# Designing an antibody Fv against ThiS

The target is the thiamine biosynthesis protein ThiS from Bacteroidota: MEVIVNNERTPITSNKLSALLDQLNIKESKGVAVAINDRVLPKKHWPTQTLKDQDKVTIIRATQGG

The starting antibody Fv is: VH: QVQLQQSGAELARPGASVKLSCKASGYTFTDDDLNWVKQRTGQGLEWIGEIMPLFGFTYYNEKFKGKATLTADKSSSTAYMQLSSLTSEDSAVYFCTREYYDDTYPFAYLDYWGQGTLVTVSA VL: QAVVTQESALTTSPGETVTLTCRSSTGAEELGPYINWVQEKPDHLFTGLIGGVKIRLPGVPARFSGSLIGDKAALTITGAQTEDEAIYFCALFPKYPTVFGGGTKLTVL

A model of the two together, with the target as the first chain:
Amino acid sequence: MEVIVNNERTPITSNKLSALLDQLNIKESKGVAVAINDRVLPKKHWPTQTLKDQDKVTIIRATQGG
Amino acid sequence: QVQLQQSGAELARPGASVKLSCKASGYTFTDDDLNWVKQRTGQGLEWIGEIMPLFGFTYYNEKFKGKATLTADKSSSTAYMQLSSLTSEDSAVYFCTREYYDDTYPFAYLDYWGQGTLVTVSA
Amino acid sequence: QAVVTQESALTTSPGETVTLTCRSSTGAEELGPYINWVQEKPDHLFTGLIGGVKIRLPGVPARFSGSLIGDKAALTITGAQTEDEAIYFCALFPKYPTVFGGGTKLTVL
Repeated sequence: MEVIVNNERTPITSNKLSALLDQLNIKESKGVAVAINDRVLPKKHWPTQTLKDQDKVTIIRATQGG
Repeated sequence: QVQLQQSGAELARPGASVKLSCKASGYTFTDDDLNWVKQRTGQGLEWIGEIMPLFGFTYYNEKFKGKATLTADKSSSTAYMQLSSLTSEDSAVYFCTREYYDDTYPFAYLDYWGQGTLVTVSA
Repeated sequence: QAVVTQESALTTSPGETVTLTCRSSTGAEELGPYINWVQEKPDHLFTGLIGGVKIRLPGVPARFSGSLIGDKAALTITGAQTEDEAIYFCALFPKYPTVFGGGTKLTVL
């Protein structure tokens, strides 16, 4: 199975969003938003969200000015 | 200590609009979503919607689309809910509550609640 | 859309163990174990108690515990105290929209 993460083809072995976030080494939700097929997903839904082949996943990170 | 301080009671006429505020302190405002909940006297709770203050994304219960508008001001750590076209059905106490996401388990929960804002709509 | 059902009222006594339940019309297993419990005390004092079915939130007394029993989520108060007299709501959080139960009025006599 493959999804498209920030315009990059990404092979995945699990259909769970949580597994994809682990694969991408995203350990903390703070400052992060996730969109699936251009729809932003509230964090409360992350633990139960599943993915389909060719889903578009957008990872959005806030940048802190220093 | 986490606190959600809500604005004072509102008296409004039918057809008017009101804007309620929820000022957050004791945590980083942009880390967690804020939810809004309606409680009519002697009745249960209805979820209105939520806002992610970091990016301004909003999610609404279909029942409240067109009635409620959620916004946030990061610089003042304050979330807002505007209720438009008020009717007597909008008379209720309105709460903001923090949705905390625990990365460890992971899951989210409503941990801290504001004190509520009474809205009274009368002719 | 899910309907979340709770007992309307329960009565217990100080020192007793009481269990409140929360059931979804679509089944807790199908909707997952992401039930939240919230306490309302007089003058609209709401406090989160339990998240993720069984995780007690910081500062919540140890007498409060959450579990799954069959197709229901349960909030158990072991050794109820008079200050536990309140209305208790469960929330079905992992579904959209979020749905609250009707609330259980707990009386401690």

The site on ThiS spans a loop from Lys27 to Gly31, a largely nonpolar patch around Ala33, Val40 and Ile60, and a helical stretch from Lys43 to Thr48. In the starting design, CDR-H3 reaches the loop, CDR-H2 covers the patch, and both antibody chains meet the helix.

Antibody residues are labelled heavy or light and numbered sequentially along each chain. Each mutant is compared with the baseline, the best design so far. All structures and binding outcomes here are computed, not measured.

## Heavy M52I and heavy E99N

This mutant's predicted binding falls far below the baseline. Heavy Met52 originally rests against ThiS Ala33, and heavy Glu99 hydrogen-bonds to the backbone of ThiS Lys44. The mutant cannot be placed reliably on the target, so its contacts are unknown and neither change can be singled out. Both are dropped.

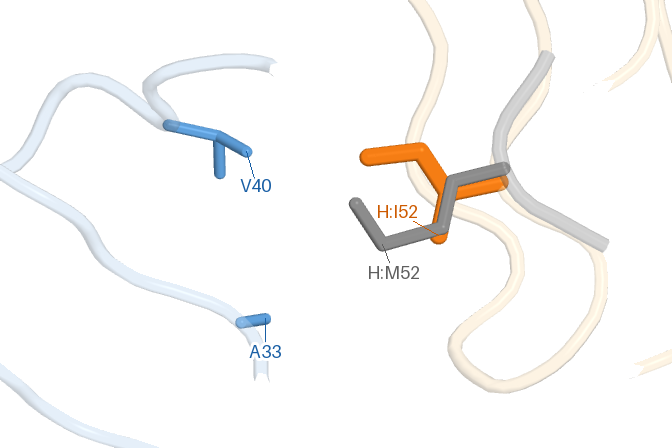
Heavy M52I near ThiS Ala33 and Val40, with the old side chain gray, the new one orange and target residues blue. Each close-up shows one of several predicted models, with close polar atoms joined by dashes; some don't hold up in repeat predictions, and the text doesn't count them.

## Light P94G and light T98Y

The pair is modelled as equivalent to the baseline and is not kept. Light Gly94 makes a backbone hydrogen bond to ThiS His45, and light Tyr98 lies against ThiS Lys44 while preserving threonine's hydrogen bond to it. Heavy Glu99 gains a salt bridge to that lysine, but heavy Glu50 loses its own, and some CDR-H2 packing disappears. The gains and losses plausibly cancel.

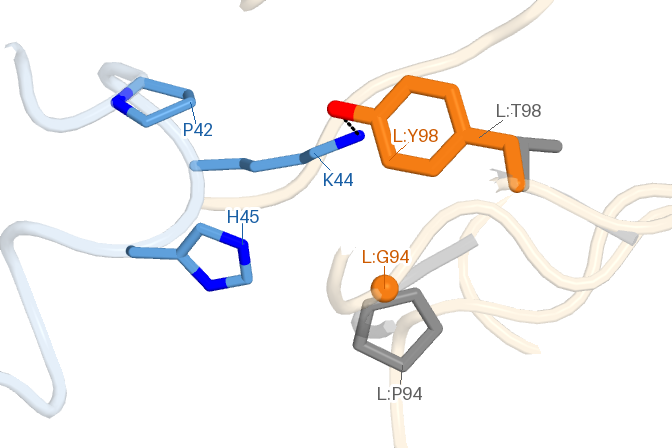
Light P94G and T98Y beside ThiS Pro42, Lys44 and His45, with the old binder overlaid on the new pose.

## Heavy D103Q

The computed verdict is a loss, so aspartate stays. Like aspartate, glutamine contacts ThiS Glu28 and hydrogen-bonds to Ser29, and it also bonds to the backbone of ThiS Lys27. The contacts do not explain the loss, though removing a negative charge near a lysine-rich surface may contribute.

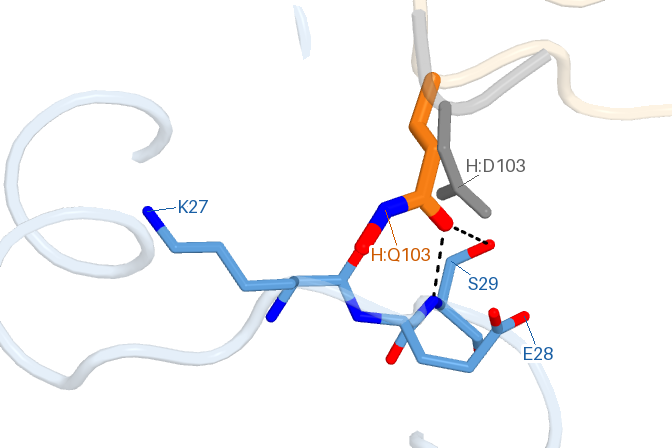
Heavy D103Q beside ThiS Lys27, Glu28 and Ser29.

## Light Y96W

This mutant is predicted to outperform the baseline in binding. Tyrosine leans on ThiS His45, whereas tryptophan also hydrogen-bonds to it and extends to ThiS Pro42. The larger ring, with its NH donor, appears to fit this surface better. Light Y96W joins the baseline.

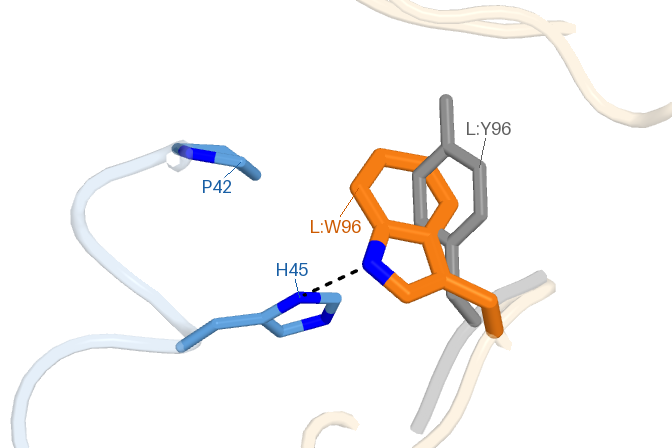
Light Y96W with ThiS Pro42 and His45.

## Heavy E99L

The mutant behaves as a weaker binder in the prediction. Leucine still touches ThiS Lys44, but its side chain cannot make glutamate's hydrogen bond to that residue's backbone. The bond from light Trp96 to ThiS His45 also goes, as does the contact of heavy Met52 with ThiS Ala33. Packing alone seems insufficient here, and glutamate stays.

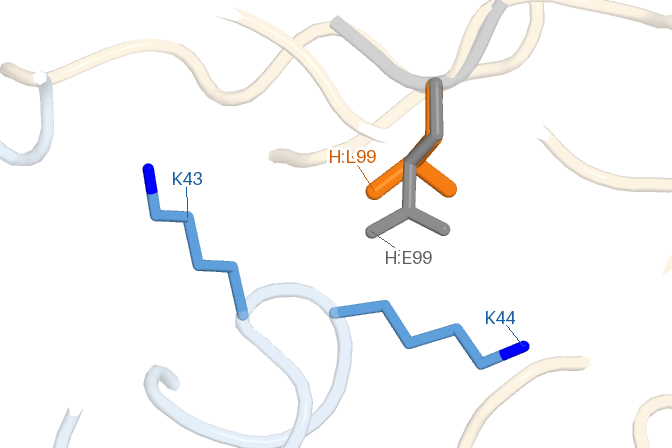
Heavy E99L with ThiS Lys43 and Lys44.

## Light P94G and light K95V

The prediction for this pair is a gain. Both old residues only graze ThiS His45. Now light Val95 hydrogen-bonds to it through the backbone, while light Gly94 brushes ThiS Thr48. ThiS Lys44 acquires a hydrogen bond from heavy Asn35 and a salt bridge from heavy Glu99, although light Trp96 gives up its recently added contacts. The loop may settle differently, but neither change can take the credit alone. Both enter the baseline.

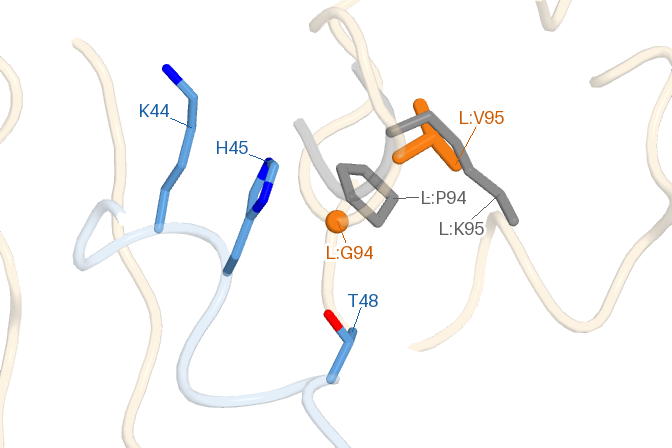
Light P94G and K95V near ThiS Lys44, His45 and Thr48.

## Light Y34F

Predicted binding parallels the baseline. Tyrosine sits against ThiS Thr48, and phenylalanine against both Pro47 and Thr48. The ring seems to do most of the work in this setting. The change is not kept.

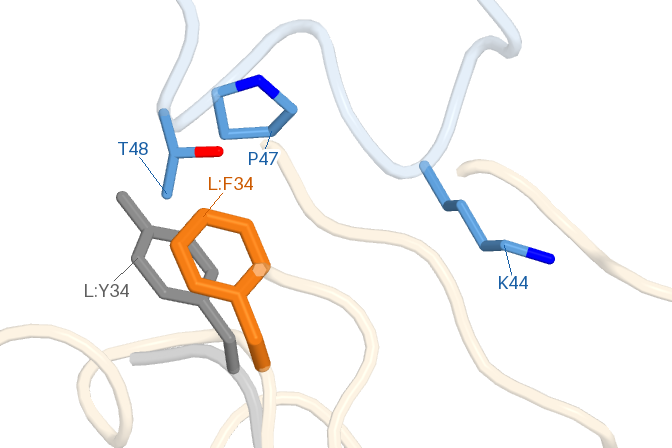
Light Y34F near ThiS Lys44, Pro47 and Thr48.

## Heavy Y101T

This mutant is modelled as a severely compromised binder. Tyrosine spans ThiS Ser29, Lys43, Trp46 and Pro47, bridging loop and helix. Threonine only skims ThiS Ser29, Lys30 and Lys43, and is probably too short to fill the space. Tyrosine stays.

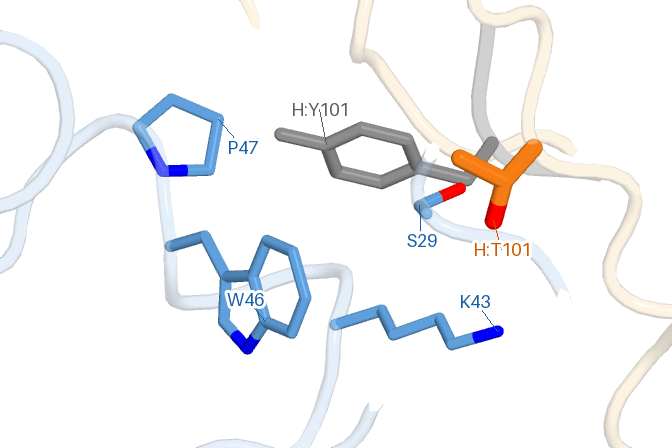
Heavy Y101T among ThiS Ser29, Lys43, Trp46 and Pro47.

## Light V53G

The computed effect is neutral. Neither residue at this CDR-L2 position keeps a lasting contact with ThiS. A salt bridge appears between heavy Asp31 and ThiS Lys30 without evident benefit, and valine remains.

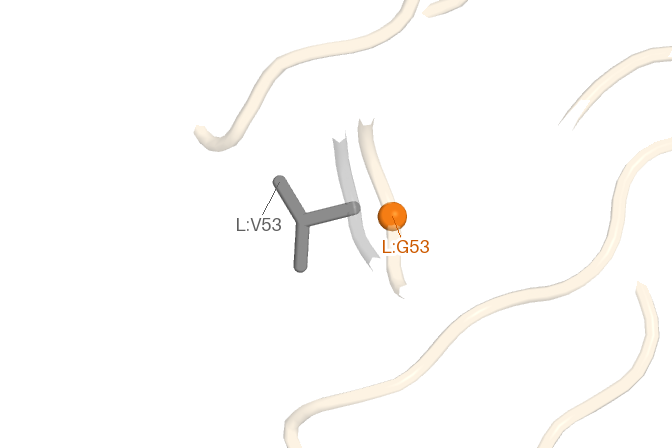
Light V53G, with no ThiS residue close enough to draw.

## Light G94N

Binding is expected to match the baseline. Asparagine, like glycine, only brushes ThiS Thr48, which suggests that glycine's special flexibility is not essential here. The baseline keeps glycine.

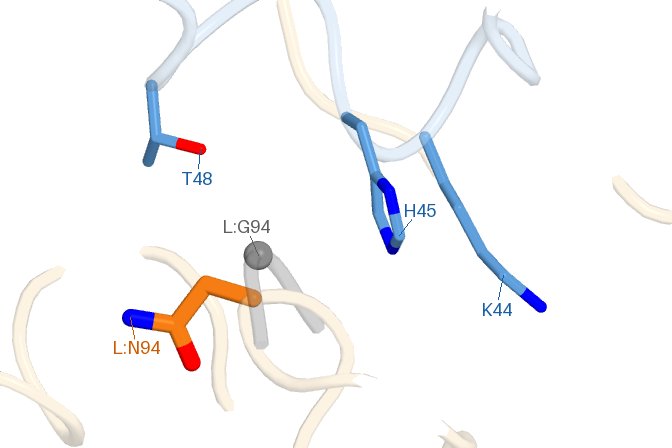
Light G94N near ThiS Lys44, His45 and Thr48.

## Heavy N35L

The mutant is predicted to be a poorer binder. Asparagine hydrogen-bonds to ThiS Lys44, whereas leucine makes no stable contact, and light Thr98 loses its bond to the same lysine. A nonpolar side chain probably disrupts the polar network around that charge. Asparagine stays.

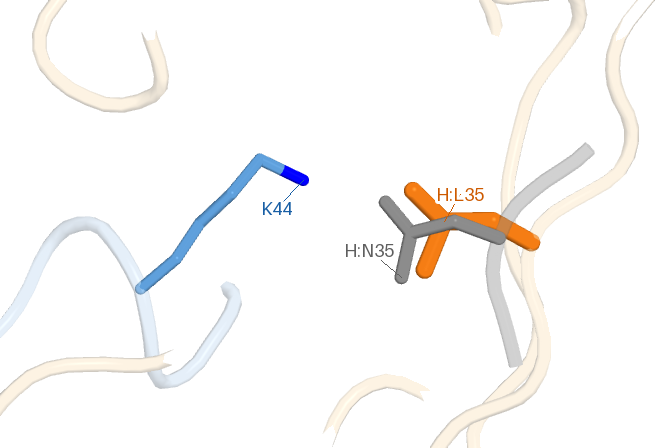
Heavy N35L with ThiS Lys44.

## Heavy P106K

The modelled verdict is a gain. Proline scarcely reaches ThiS Pro47, but lysine hydrogen-bonds to the backbone of ThiS Lys27. A long, flexible donor apparently gives CDR-H3 another hold on the target loop. The change is carried forward.

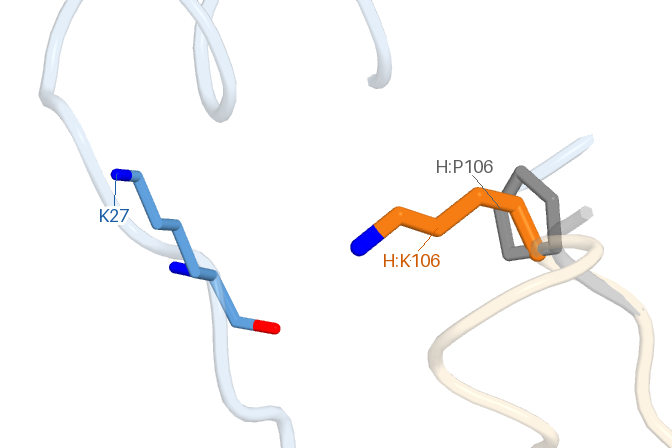
Heavy P106K with ThiS Lys27.

## Heavy T104Y

Computed binding is level with the baseline. Neither threonine nor tyrosine engages ThiS consistently, so the added ring seems to have nothing to rest on. Threonine remains.

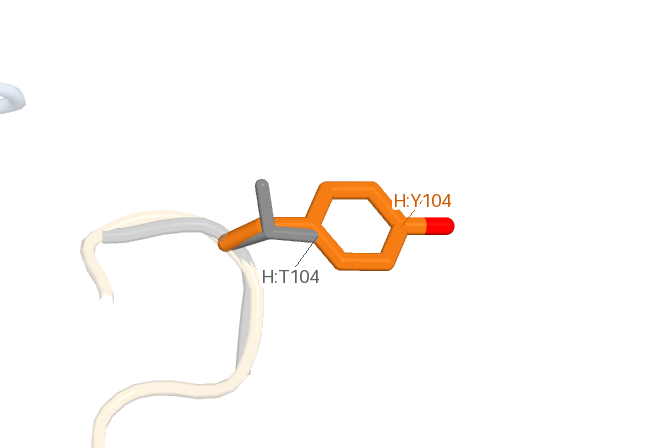
Heavy T104Y, with no ThiS residue near enough to show.

## Heavy F57S

This mutant is expected to bind less well. Phenylalanine covers ThiS Val40 and Ile60, while serine hardly reaches Val40. Nearby heavy Phe55 also loses ThiS Gly31, Arg61 and Ala62. New contacts elsewhere apparently cannot make up for uncovering the nonpolar patch, and phenylalanine stays.

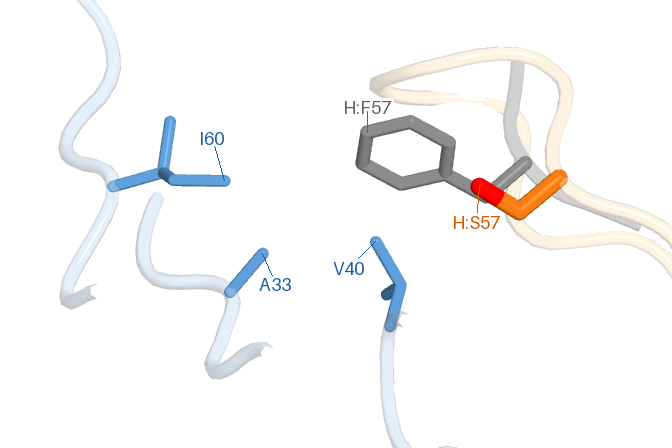
Heavy F57S near ThiS Ala33, Val40 and Ile60.

## Heavy N35Y

The prediction is a large loss. Tyrosine keeps a hydrogen bond to ThiS Lys44 and adds packing, but heavy Glu99 loses both its salt bridge to that lysine and its bond to the lysine's backbone. The ring likely crowds the site. Taken with heavy N35L, this suggests the position needs to be both compact and polar. Asparagine is retained.

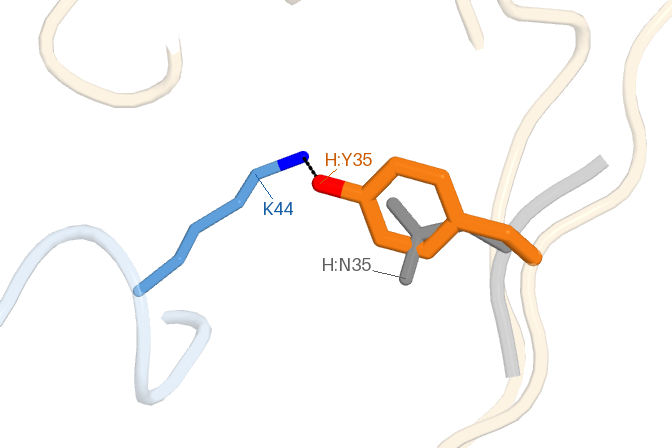
Heavy N35Y with ThiS Lys44.

## Heavy A108S and light Y34F

The pair's predicted binding underperforms the baseline, and neither change is kept. Heavy Ser108 touches ThiS Lys44 as alanine does. Light Phe34 still meets ThiS Pro47 and Thr48 but lacks the hydrogen bond to the Lys44 backbone that tyrosine makes in this baseline. Heavy Tyr101 also loses ThiS Pro47. The neutral result for light Y34F alone casts suspicion on serine, but it comes from an earlier baseline without that bond, so the cause remains uncertain.

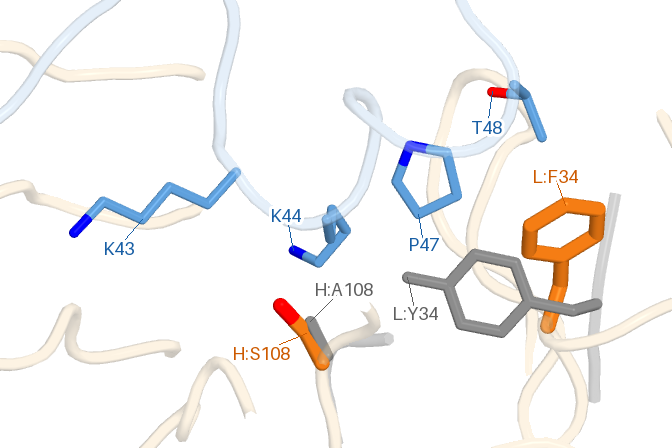
Heavy A108S and light Y34F near ThiS Lys43, Lys44, Pro47 and Thr48.

## Light F93A

The mutant is modelled as a weaker binder. Phenylalanine lies against ThiS Lys44, which alanine only grazes, and heavy Asn35 and heavy Glu99 lose their hydrogen bonds to that residue. The ring may hold the lysine in place for its polar partners. Phenylalanine stays.

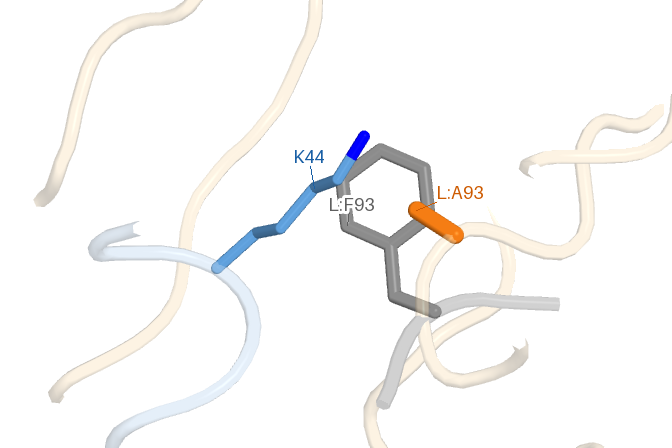
Light F93A with ThiS Lys44.

## The final design

The best design carries light P94G, K95V and Y96W with heavy P106K. It is predicted to bind far better than the start, and its interface is modelled with confidence.

Its sequence is: VH: QVQLQQSGAELARPGASVKLSCKASGYTFTDDDLNWVKQRTGQGLEWIGEIMPLFGFTYYNEKFKGKATLTADKSSSTAYMQLSSLTSEDSAVYFCTREYYDDTYKFAYLDYWGQGTLVTVSA VL: QAVVTQESALTTSPGETVTLTCRSSTGAEELGPYINWVQEKPDHLFTGLIGGVKIRLPGVPARFSGSLIGDKAALTITGAQTEDEAIYFCALFGVWPTVFGGGTKLTVL

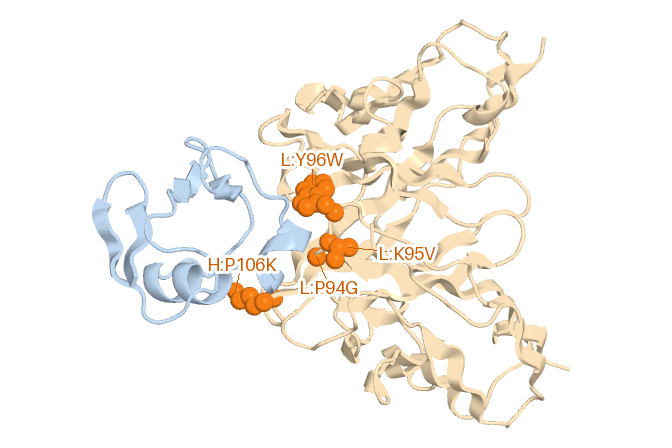
The whole final complex, with ThiS pale blue, the antibody pale orange and side chains that differ from the start as orange spheres.

## What ThiS wants from a binder

The predictions favor a closely fitted pocket for ThiS Lys44. Heavy Glu50 and Glu99 supply negative charge, heavy Asn35 and light Thr98 supply hydrogen bonds, and light Phe93 and heavy Ala108 provide nonpolar walls.

Around that pocket, they favor aromatic side chains: heavy Tyr101 between the target's loop and helix, heavy Phe55 and Phe57 over the nonpolar patch, and light Trp96 against ThiS Pro42 and His45. Light Gly94 and Val95 help as a pair, though asparagine serves about as well as the glycine. Along the target loop, heavy Asp103 and Lys106 are the preferred hydrogen-bonding partners.

The predictions argue against replacing the rings at heavy 57, heavy 101 or light 93 with small side chains, putting leucine at heavy 35 or 99, or crowding heavy 35 with tyrosine. Changes away from the interface bring no predicted gain, and an added contact is a poor trade when it disturbs the network around ThiS Lys44.